Designing a minibinder against the protease Prp

The starting design was an 84-residue minibinder that laid two helices and nearby loops against a mostly helical face of the ribosomal processing cysteine protease Prp from Thermoactinomycetaceae. All structures and effects on binding described here were computed, not measured.

Target sequence: MIQVTITRDSQGRLERVVMDGHADFGEYGRDIVCAAVSGVAIGLANATEKLLGVRIHGDADEVSGGHLECQLPKGLAPDVEERVRLLMEAMATSLQSIADEYRSFVKVTENTL

Starting design: SNSENLGGYTEEEIIRLLRPLITELAKAYVAAEGEISEEAFREALDDYVDTFARKLGLSEEAKRELADKILRIFRRLVRELRAQ

A model of the two together, with the target as the first chain:
């Protein structure tokens, strides 16, 4: 089971996305769902750095392929922050869509700061 | 065969799974109103496909074909969003 934790501020805006684990072995569709979830999270974190010059993920998040944390950095200019939040919302919405269809492989939990 | 090239899955199964992200990136591109180039979004899509293909063990040929298809879907969605 891949666990996705989405954290929002008091205004409902994205602050953090944490992903842990991978799908249980031996189930049909496990590898493609794991690949899709990894692609969304890692791909968008890398893309945020390339597109906006903003790093939202840690350097060692890919060691096992089992943990990734993306965090909205402090001190961004307001227009840059808005764009980073837009891409983080794209990540969160995409992850939720996968979880809604593949409930046995992905669980999304939402927290408010 | 196409199934073997795509890690044992059909192209339709893969595209169905990837469509939510492509849709959200198309929305982000339209919302940016030219402040972020299409080329930058293509690079983001390429990185996404690279990560997905690596995890699934796709060949370089299958990865390239998937990336081309995803870019065409992205561009179509951008056109549809702008027509609204």
């Amino acid at each position: 089971m891949i666990q996705v934790t989405i954290t929002r501020d008091s205004q409902g805006r994205l602050e953090r996305v944490v992903m842990d684990g991978h799908a249980d072995f031996g189930e049909y569709g496990r590898d493609i769902v794991c690949a899709a979830v990894s692609g969304v999270a890692i791909g968008l974190a890398n893309a945020t750095e390339k597109l906006l010059g903003v790093r939202i993920h840690g350097d060692a998040d890919e060691v096992s392929g089992g943990h990734l944390e993306c965090q909205l950095p402090k001190g961004l200019a307001p227009d840059v922050e808005e764009r980073v939040r837009l891409l983080m919302e794209a990540m969160a919405t995409s992850l939720q869509s996968i979880a809604d269809e593949y409930r046995s492989f992905v669980k999304v939990t939402e927290n408010t700061l | 065969s196409n199934s073997e090239n795509l890690g044992g899955y059909t192209e339709e199964e893969i595209i169905r799974l990837l469509r939510p992200l492509i849709t959200e990136l198309a929305k982000a591109y339209v919302a940016a109103e030219g402040e972020i180039s299409e080329e930058a979004f293509r690079e983001a899509l390429d990185d996404y496909v690279d990560t997905f293909a690596r995890k699934l063990g796709l060949s370089e040929e299958a990865k390239r074909e998937l990336a081309d298809k995803i870019l065409r879907i992205f561009r179509r969605l951008v056109r549809e969003l702008r027509a609204q």

At one end of the interface, the binder's Tyr9, Leu17, Phe52 and Leu56 surrounded the target's Ile32. In the middle, binder Leu21 and Tyr48 met target Val40. Salt bridges joined binder Arg16, Glu35 and Asp47 to target Glu101, Arg83 and Lys50, respectively.

The first trial changed leucine 56 to arginine, and predicted affinity fell sharply. This second-helix leucine had rested against the target's Asp31, Ile32 and Ala35, and the variant could not be placed reliably. Despite the nearby aspartate, the site appeared to need nonpolar packing more than a positive charge.

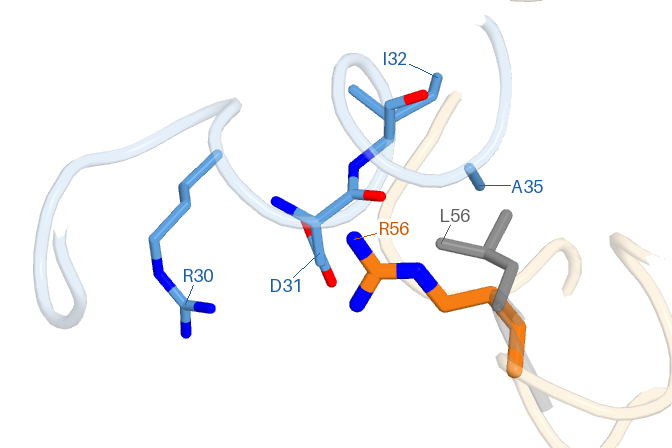
Leucine 56 to arginine, overlaid on the earlier pose near target Asp31, Ile32 and Ala35, with the old side chain gray, the new one orange and target residues blue. Only one of the repeated predictions is pictured each time, with dashes for its possible hydrogen bonds; some don't hold up in repeat predictions, and the text doesn't count them.

Trial 2 combined glutamate 24 to aspartate, phenylalanine 41 to tyrosine and leucine 56 to glutamate. It scored far below the starting design, again with no dependable binding arrangement. A charge at position 56 was a plausible cause, though the substitutions also affected side chains facing target Ala90, Thr93 and Leu51.

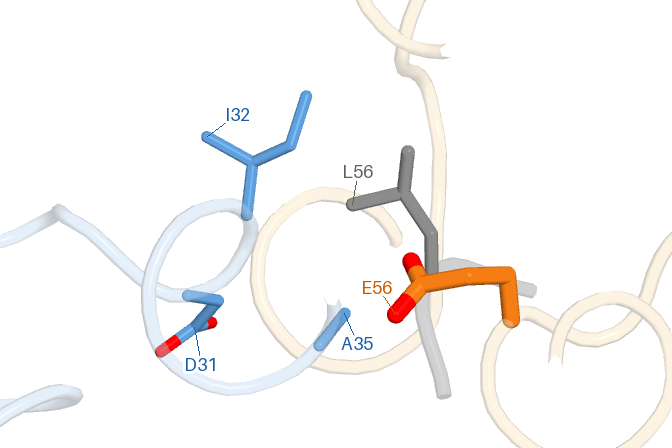
Leucine 56 to glutamate, with target Asp31, Ile32 and Ala35.

In trial 3, alanine 44 to valine and threonine 51 to isoleucine increased predicted affinity. On the second helix, Val44 packed against target Ala47 and Leu51, which alanine had only grazed, while Ile51 kept threonine's contacts with target Gly39 and Ile42. Binder Ala40 lost its hold on Leu51. More hydrocarbon probably suited both nonpolar patches, and the pair was kept in the working design.

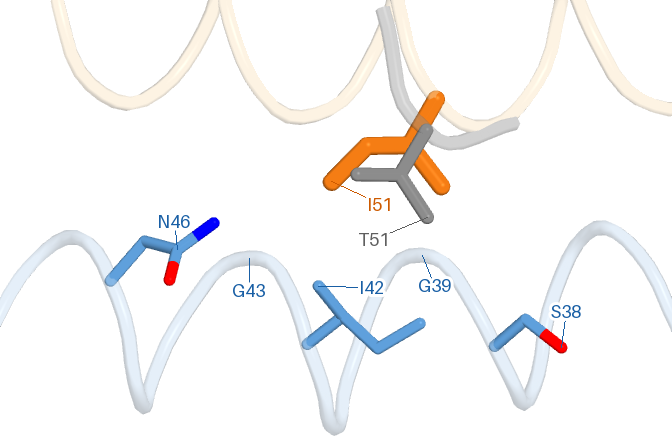
Threonine 51 to isoleucine, with target Gly39, Ile42 and Gly43.

Trial 4 made tyrosine 9 to isoleucine, glutamate 35 to arginine and isoleucine 36 to leucine. Predicted affinity fell steeply, and the pose became uncertain. These loop substitutions removed the tyrosine's hydrogen bond to target Asp31 and put a positive charge where glutamate had paired with target Arg83. Either could have been costly.

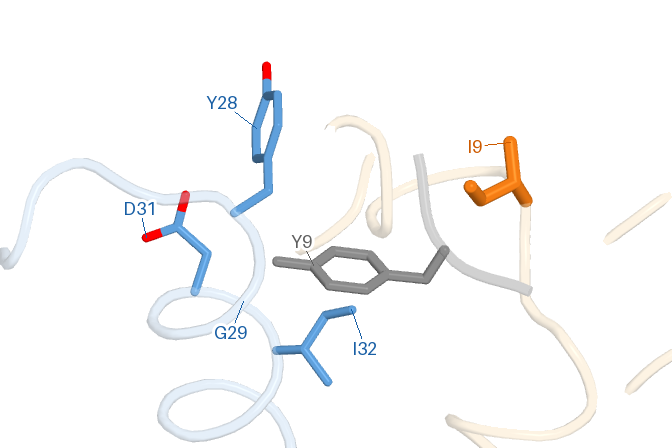
Tyrosine 9 to isoleucine, with target Tyr28, Gly29, Asp31 and Ile32.

Isoleucine 14 to arginine, arginine 16 to asparagine and alanine 28 to glycine, in trial 5, scored far below the working design. The salt bridge to target Glu101 vanished, and contacts with target Ile32 and Leu86 dwindled. Glycine may also have destabilized the first helix. A new hydrogen bond from binder Tyr48 to the backbone of target Ala36 evidently did not compensate.

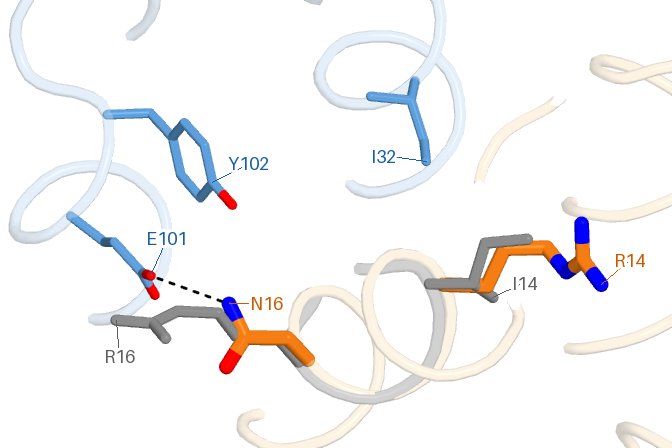
Arginine 16 to asparagine and isoleucine 14 to arginine, with target Ile32, Glu101 and Tyr102.

With phenylalanine 52 to methionine in trial 6, predicted affinity decreased. Methionine still touched target Ala35 and Ala36 but no longer reached Ile32. Although contacts formed elsewhere, the broad ring seemed to fill this site better than a flexible chain.

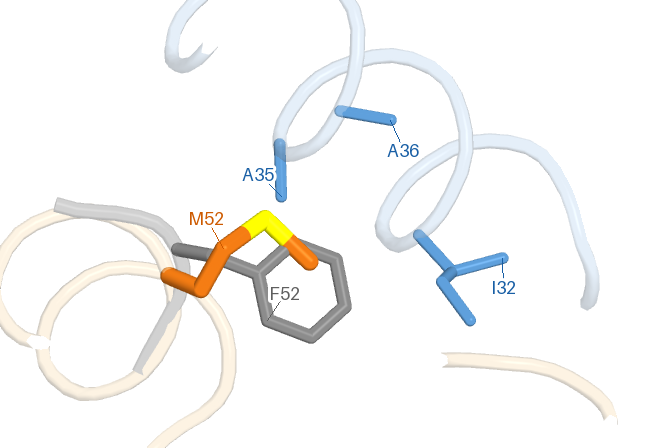
Phenylalanine 52 to methionine, with target Ile32, Ala35 and Ala36.

Trial 7 changed leucine 21 to methionine, and predicted affinity rose sharply. This first-helix residue kept its contacts with target Val40 and Leu44 and added Gly43. Glycine leaves a hollow on a helix surface, which the longer, unbranched methionine probably entered more easily. The substitution was carried forward.

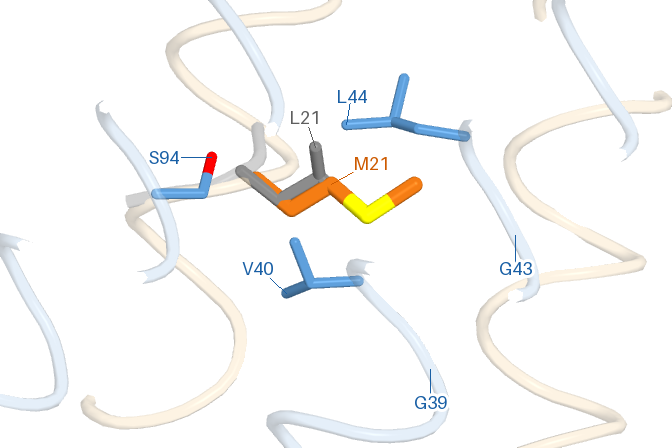
Leucine 21 to methionine, with target Val40, Gly43 and Leu44.

Trial 8 brought together tyrosine 9 to phenylalanine, phenylalanine 52 to glutamine and leucine 56 to aspartate, and scored far below the working design. No trustworthy complex emerged. All three positions had bordered target Ile32. Two became polar, and the other lost the hydroxyl it needed to hydrogen-bond with target Asp31.

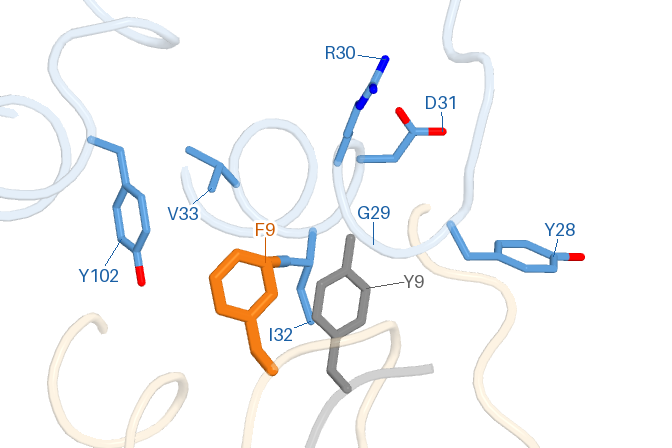
Tyrosine 9 to phenylalanine, with target Tyr28, Gly29, Asp31 and Ile32.

Leucine 6 to phenylalanine, in trial 9, left predicted affinity essentially unchanged. Neither side chain made lasting contact with the target from this loop, and leucine stayed.

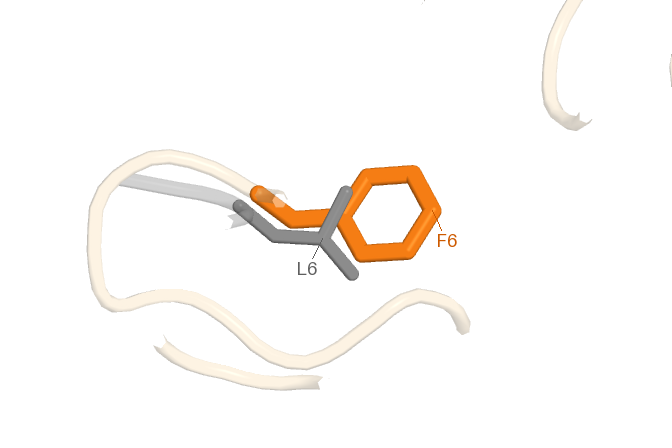
Leucine 6 to phenylalanine, with no target residue close enough to be drawn.

Trial 10 changed alanine 28 to isoleucine, alanine 31 to glutamate and alanine 32 to leucine. Predicted affinity increased. The alanines had contributed little contact, whereas Ile28 lay against target Leu86 and Leu87, Glu31 against Leu86, and Leu32 against Arg83. Binder Glu43 also met target Lys50. The larger side chains apparently extended the interface along the first helix, though their individual shares were unknown. All three joined the working design.

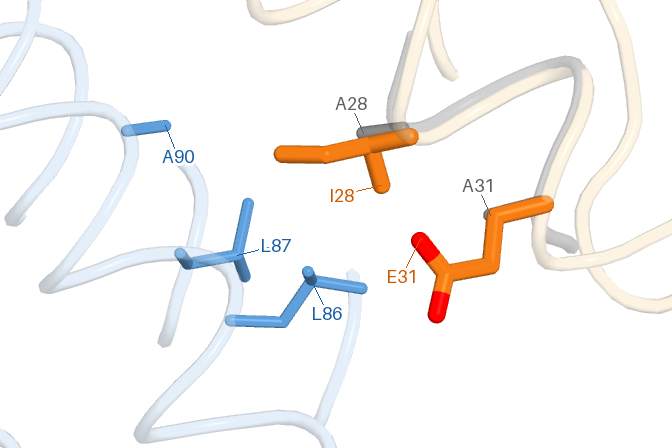
Alanine 28 to isoleucine and alanine 31 to glutamate, with target Leu86, Leu87 and Ala90.

In trial 11, valine 44 to arginine scored about level with the working design. Arginine kept the contacts with target Ala47 and Leu51 and added Lys50, but binder Glu43 lost its salt bridge to that lysine. Gain and loss may have cancelled, and valine remained.

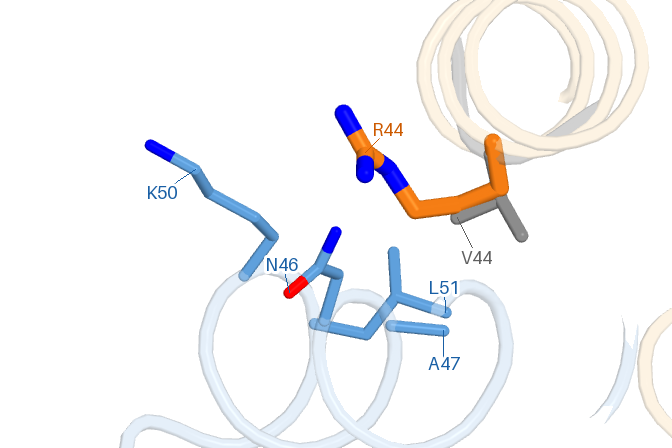
Valine 44 to arginine, with target Ala47, Lys50 and Leu51.

Trial 12 combined tyrosine 9 to phenylalanine, glutamate 24 to phenylalanine and leucine 56 to lysine, and predicted affinity decreased greatly. Phe9 lost the hydrogen bond to target Asp31 and shifted toward Val33 and Tyr102. Lys56 touched only target Ile32, which binder Leu17 no longer reached, while Phe24 kept glutamate's partners. The disturbance thus seemed centred on the Ile32 patch.

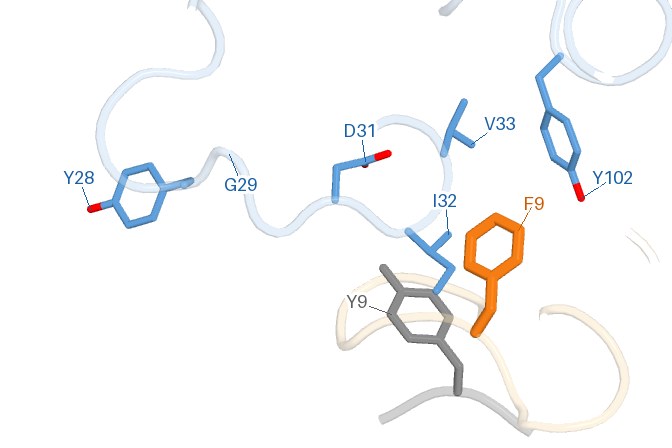
Tyrosine 9 to phenylalanine, with target Asp31, Ile32, Val33 and Tyr102.

Glutamate 13 to tryptophan and alanine 40 to valine, in trial 13, scored below the working design. Trp13 spread over target Tyr28, Gly29 and Ile32 and hydrogen-bonded to Tyr102, and binder Val40 packed against target Lys50 and Leu51. Binder Asp47 lost its hydrogen bond to target Asn46, but with so much gained, the contacts did not readily explain the decline.

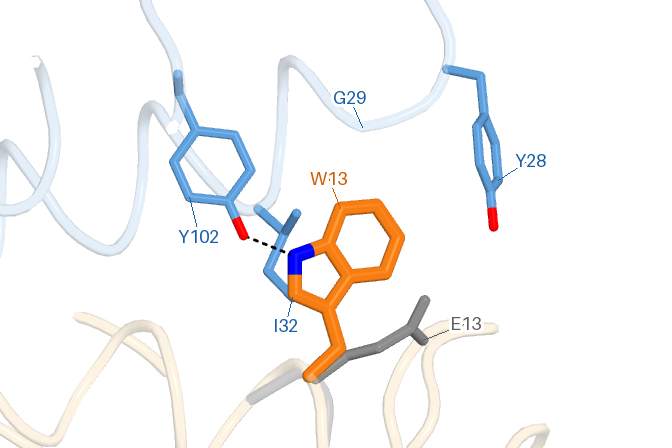
Glutamate 13 to tryptophan, with target Tyr28, Gly29, Ile32 and Tyr102.

Trial 14 paired glutamate 13 to tyrosine with phenylalanine 52 to arginine. Predicted affinity fell a long way. Arg52 hydrogen-bonded to the backbone of target Ala35 but left Ile32 and Ala36. Tyr13 reached Ile32, while binder Tyr9 slipped from target Gly29 and Asp31. As with methionine, losing the ring at position 52 was a likely contributor.

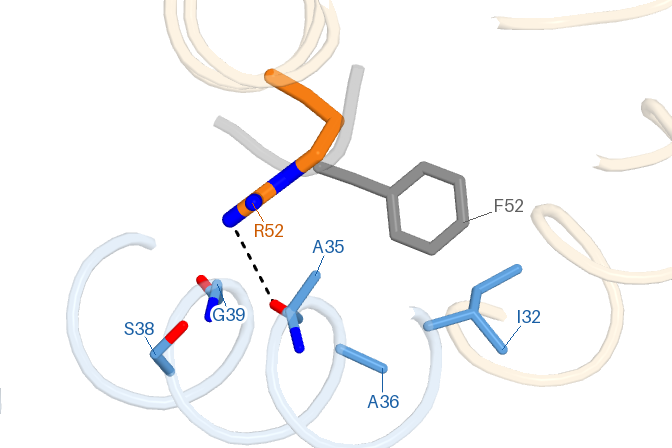
Phenylalanine 52 to arginine, with target Ile32, Ala35 and Ala36.

In trial 15, leucine 17 to valine, proline 20 to aspartate and lysine 55 to tyrosine decreased predicted affinity. Val17 fell short of target Val33, and Asp20 gave up target Ser94 while hydrogen-bonding to Ser97. Tyr55 added target Phe25, but binder Tyr48 left target Val40. The lost packing may have outweighed the additions.

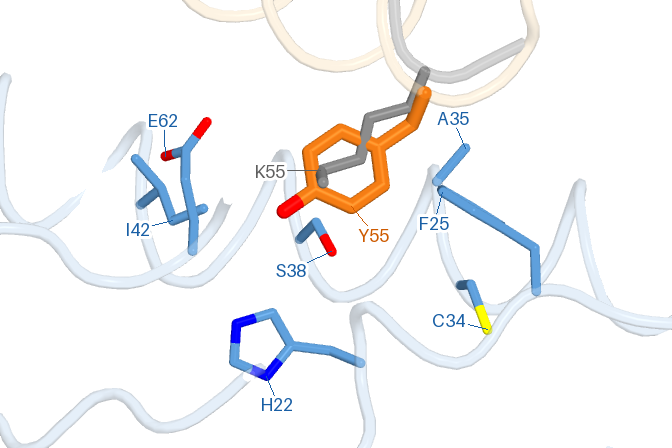
Lysine 55 to tyrosine, with target Phe25, Ala35 and Ser38.

Glutamate 35 to aspartate, in trial 16, made no appreciable difference to predicted affinity. The shorter acid still formed the salt bridge with target Arg83, suggesting that charge mattered more than length. Glutamate was retained.

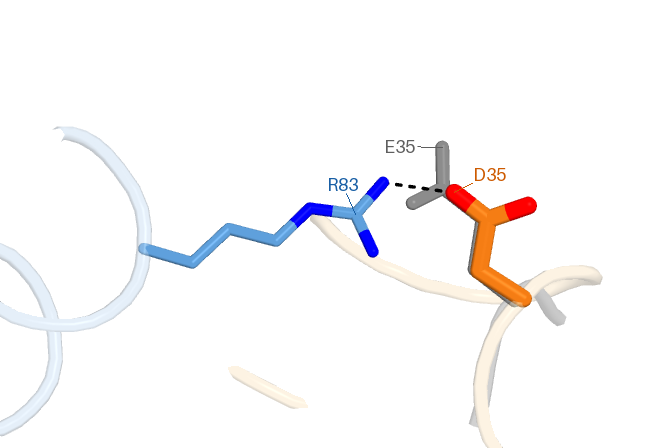
Glutamate 35 to aspartate, with target Arg83.

Trial 17 made glutamate 24 to alanine, glutamate 31 to tryptophan and glutamate 35 to tryptophan, and scored far below the working design. Ala24 lost target Thr93, Trp31 found no partner beyond target Leu86, and Trp35 merely brushed target Arg83. The broken salt bridge was a reasonable suspect, but was not tested alone.

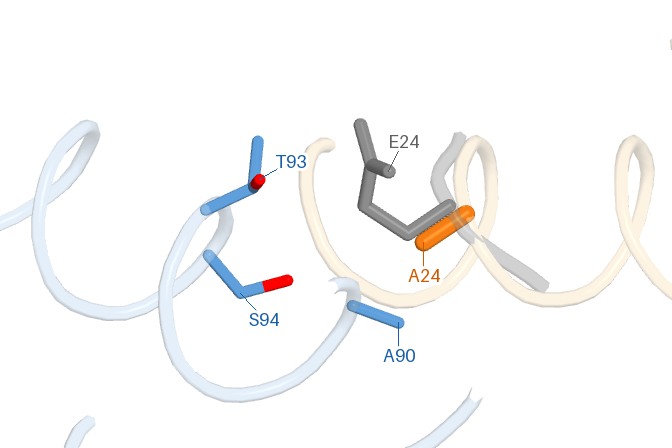
Glutamate 24 to alanine, with target Ala90, Thr93 and Ser94.

The best design overall came from trial 10 and carried Met21, Ile28, Glu31, Leu32, Val44 and Ile51. It scored far above the starting design, with a confidently predicted interface.

Final design: SNSENLGGYTEEEIIRLLRPMITELAKIYVELEGEISEEAFREVLDDYVDIFARKLGLSEEAKRELADKILRIFRRLVRELRAQ

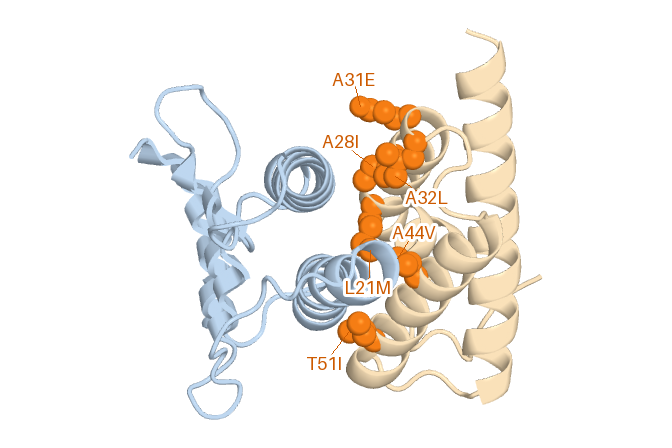
The final complex, with the target pale blue, the binder pale orange and side chains that differ from the start as orange spheres.

For this target, the predictions favored nonpolar cover around its Ile32, supplied by binder Leu17, Phe52 and Leu56, with Tyr9 hydrogen-bonding to its Asp31. They favored methionine at binder position 21, reaching target Gly43, which was the only gain traced to a single substitution. As groups, they favored Val44 and Ile51 along the target helix from Gly39 to Leu51, and Ile28, Glu31 and Leu32 against target Arg83, Leu86 and Leu87. An acid at binder position 35 and arginine at 16 appeared worth keeping, opposite target Arg83 and Glu101. The predictions disfavored a charge at binder position 56 and loss of the ring at 52. Replacing Tyr9 or placing an aromatic residue at 13 also looked unpromising, although both were tested only alongside other substitutions.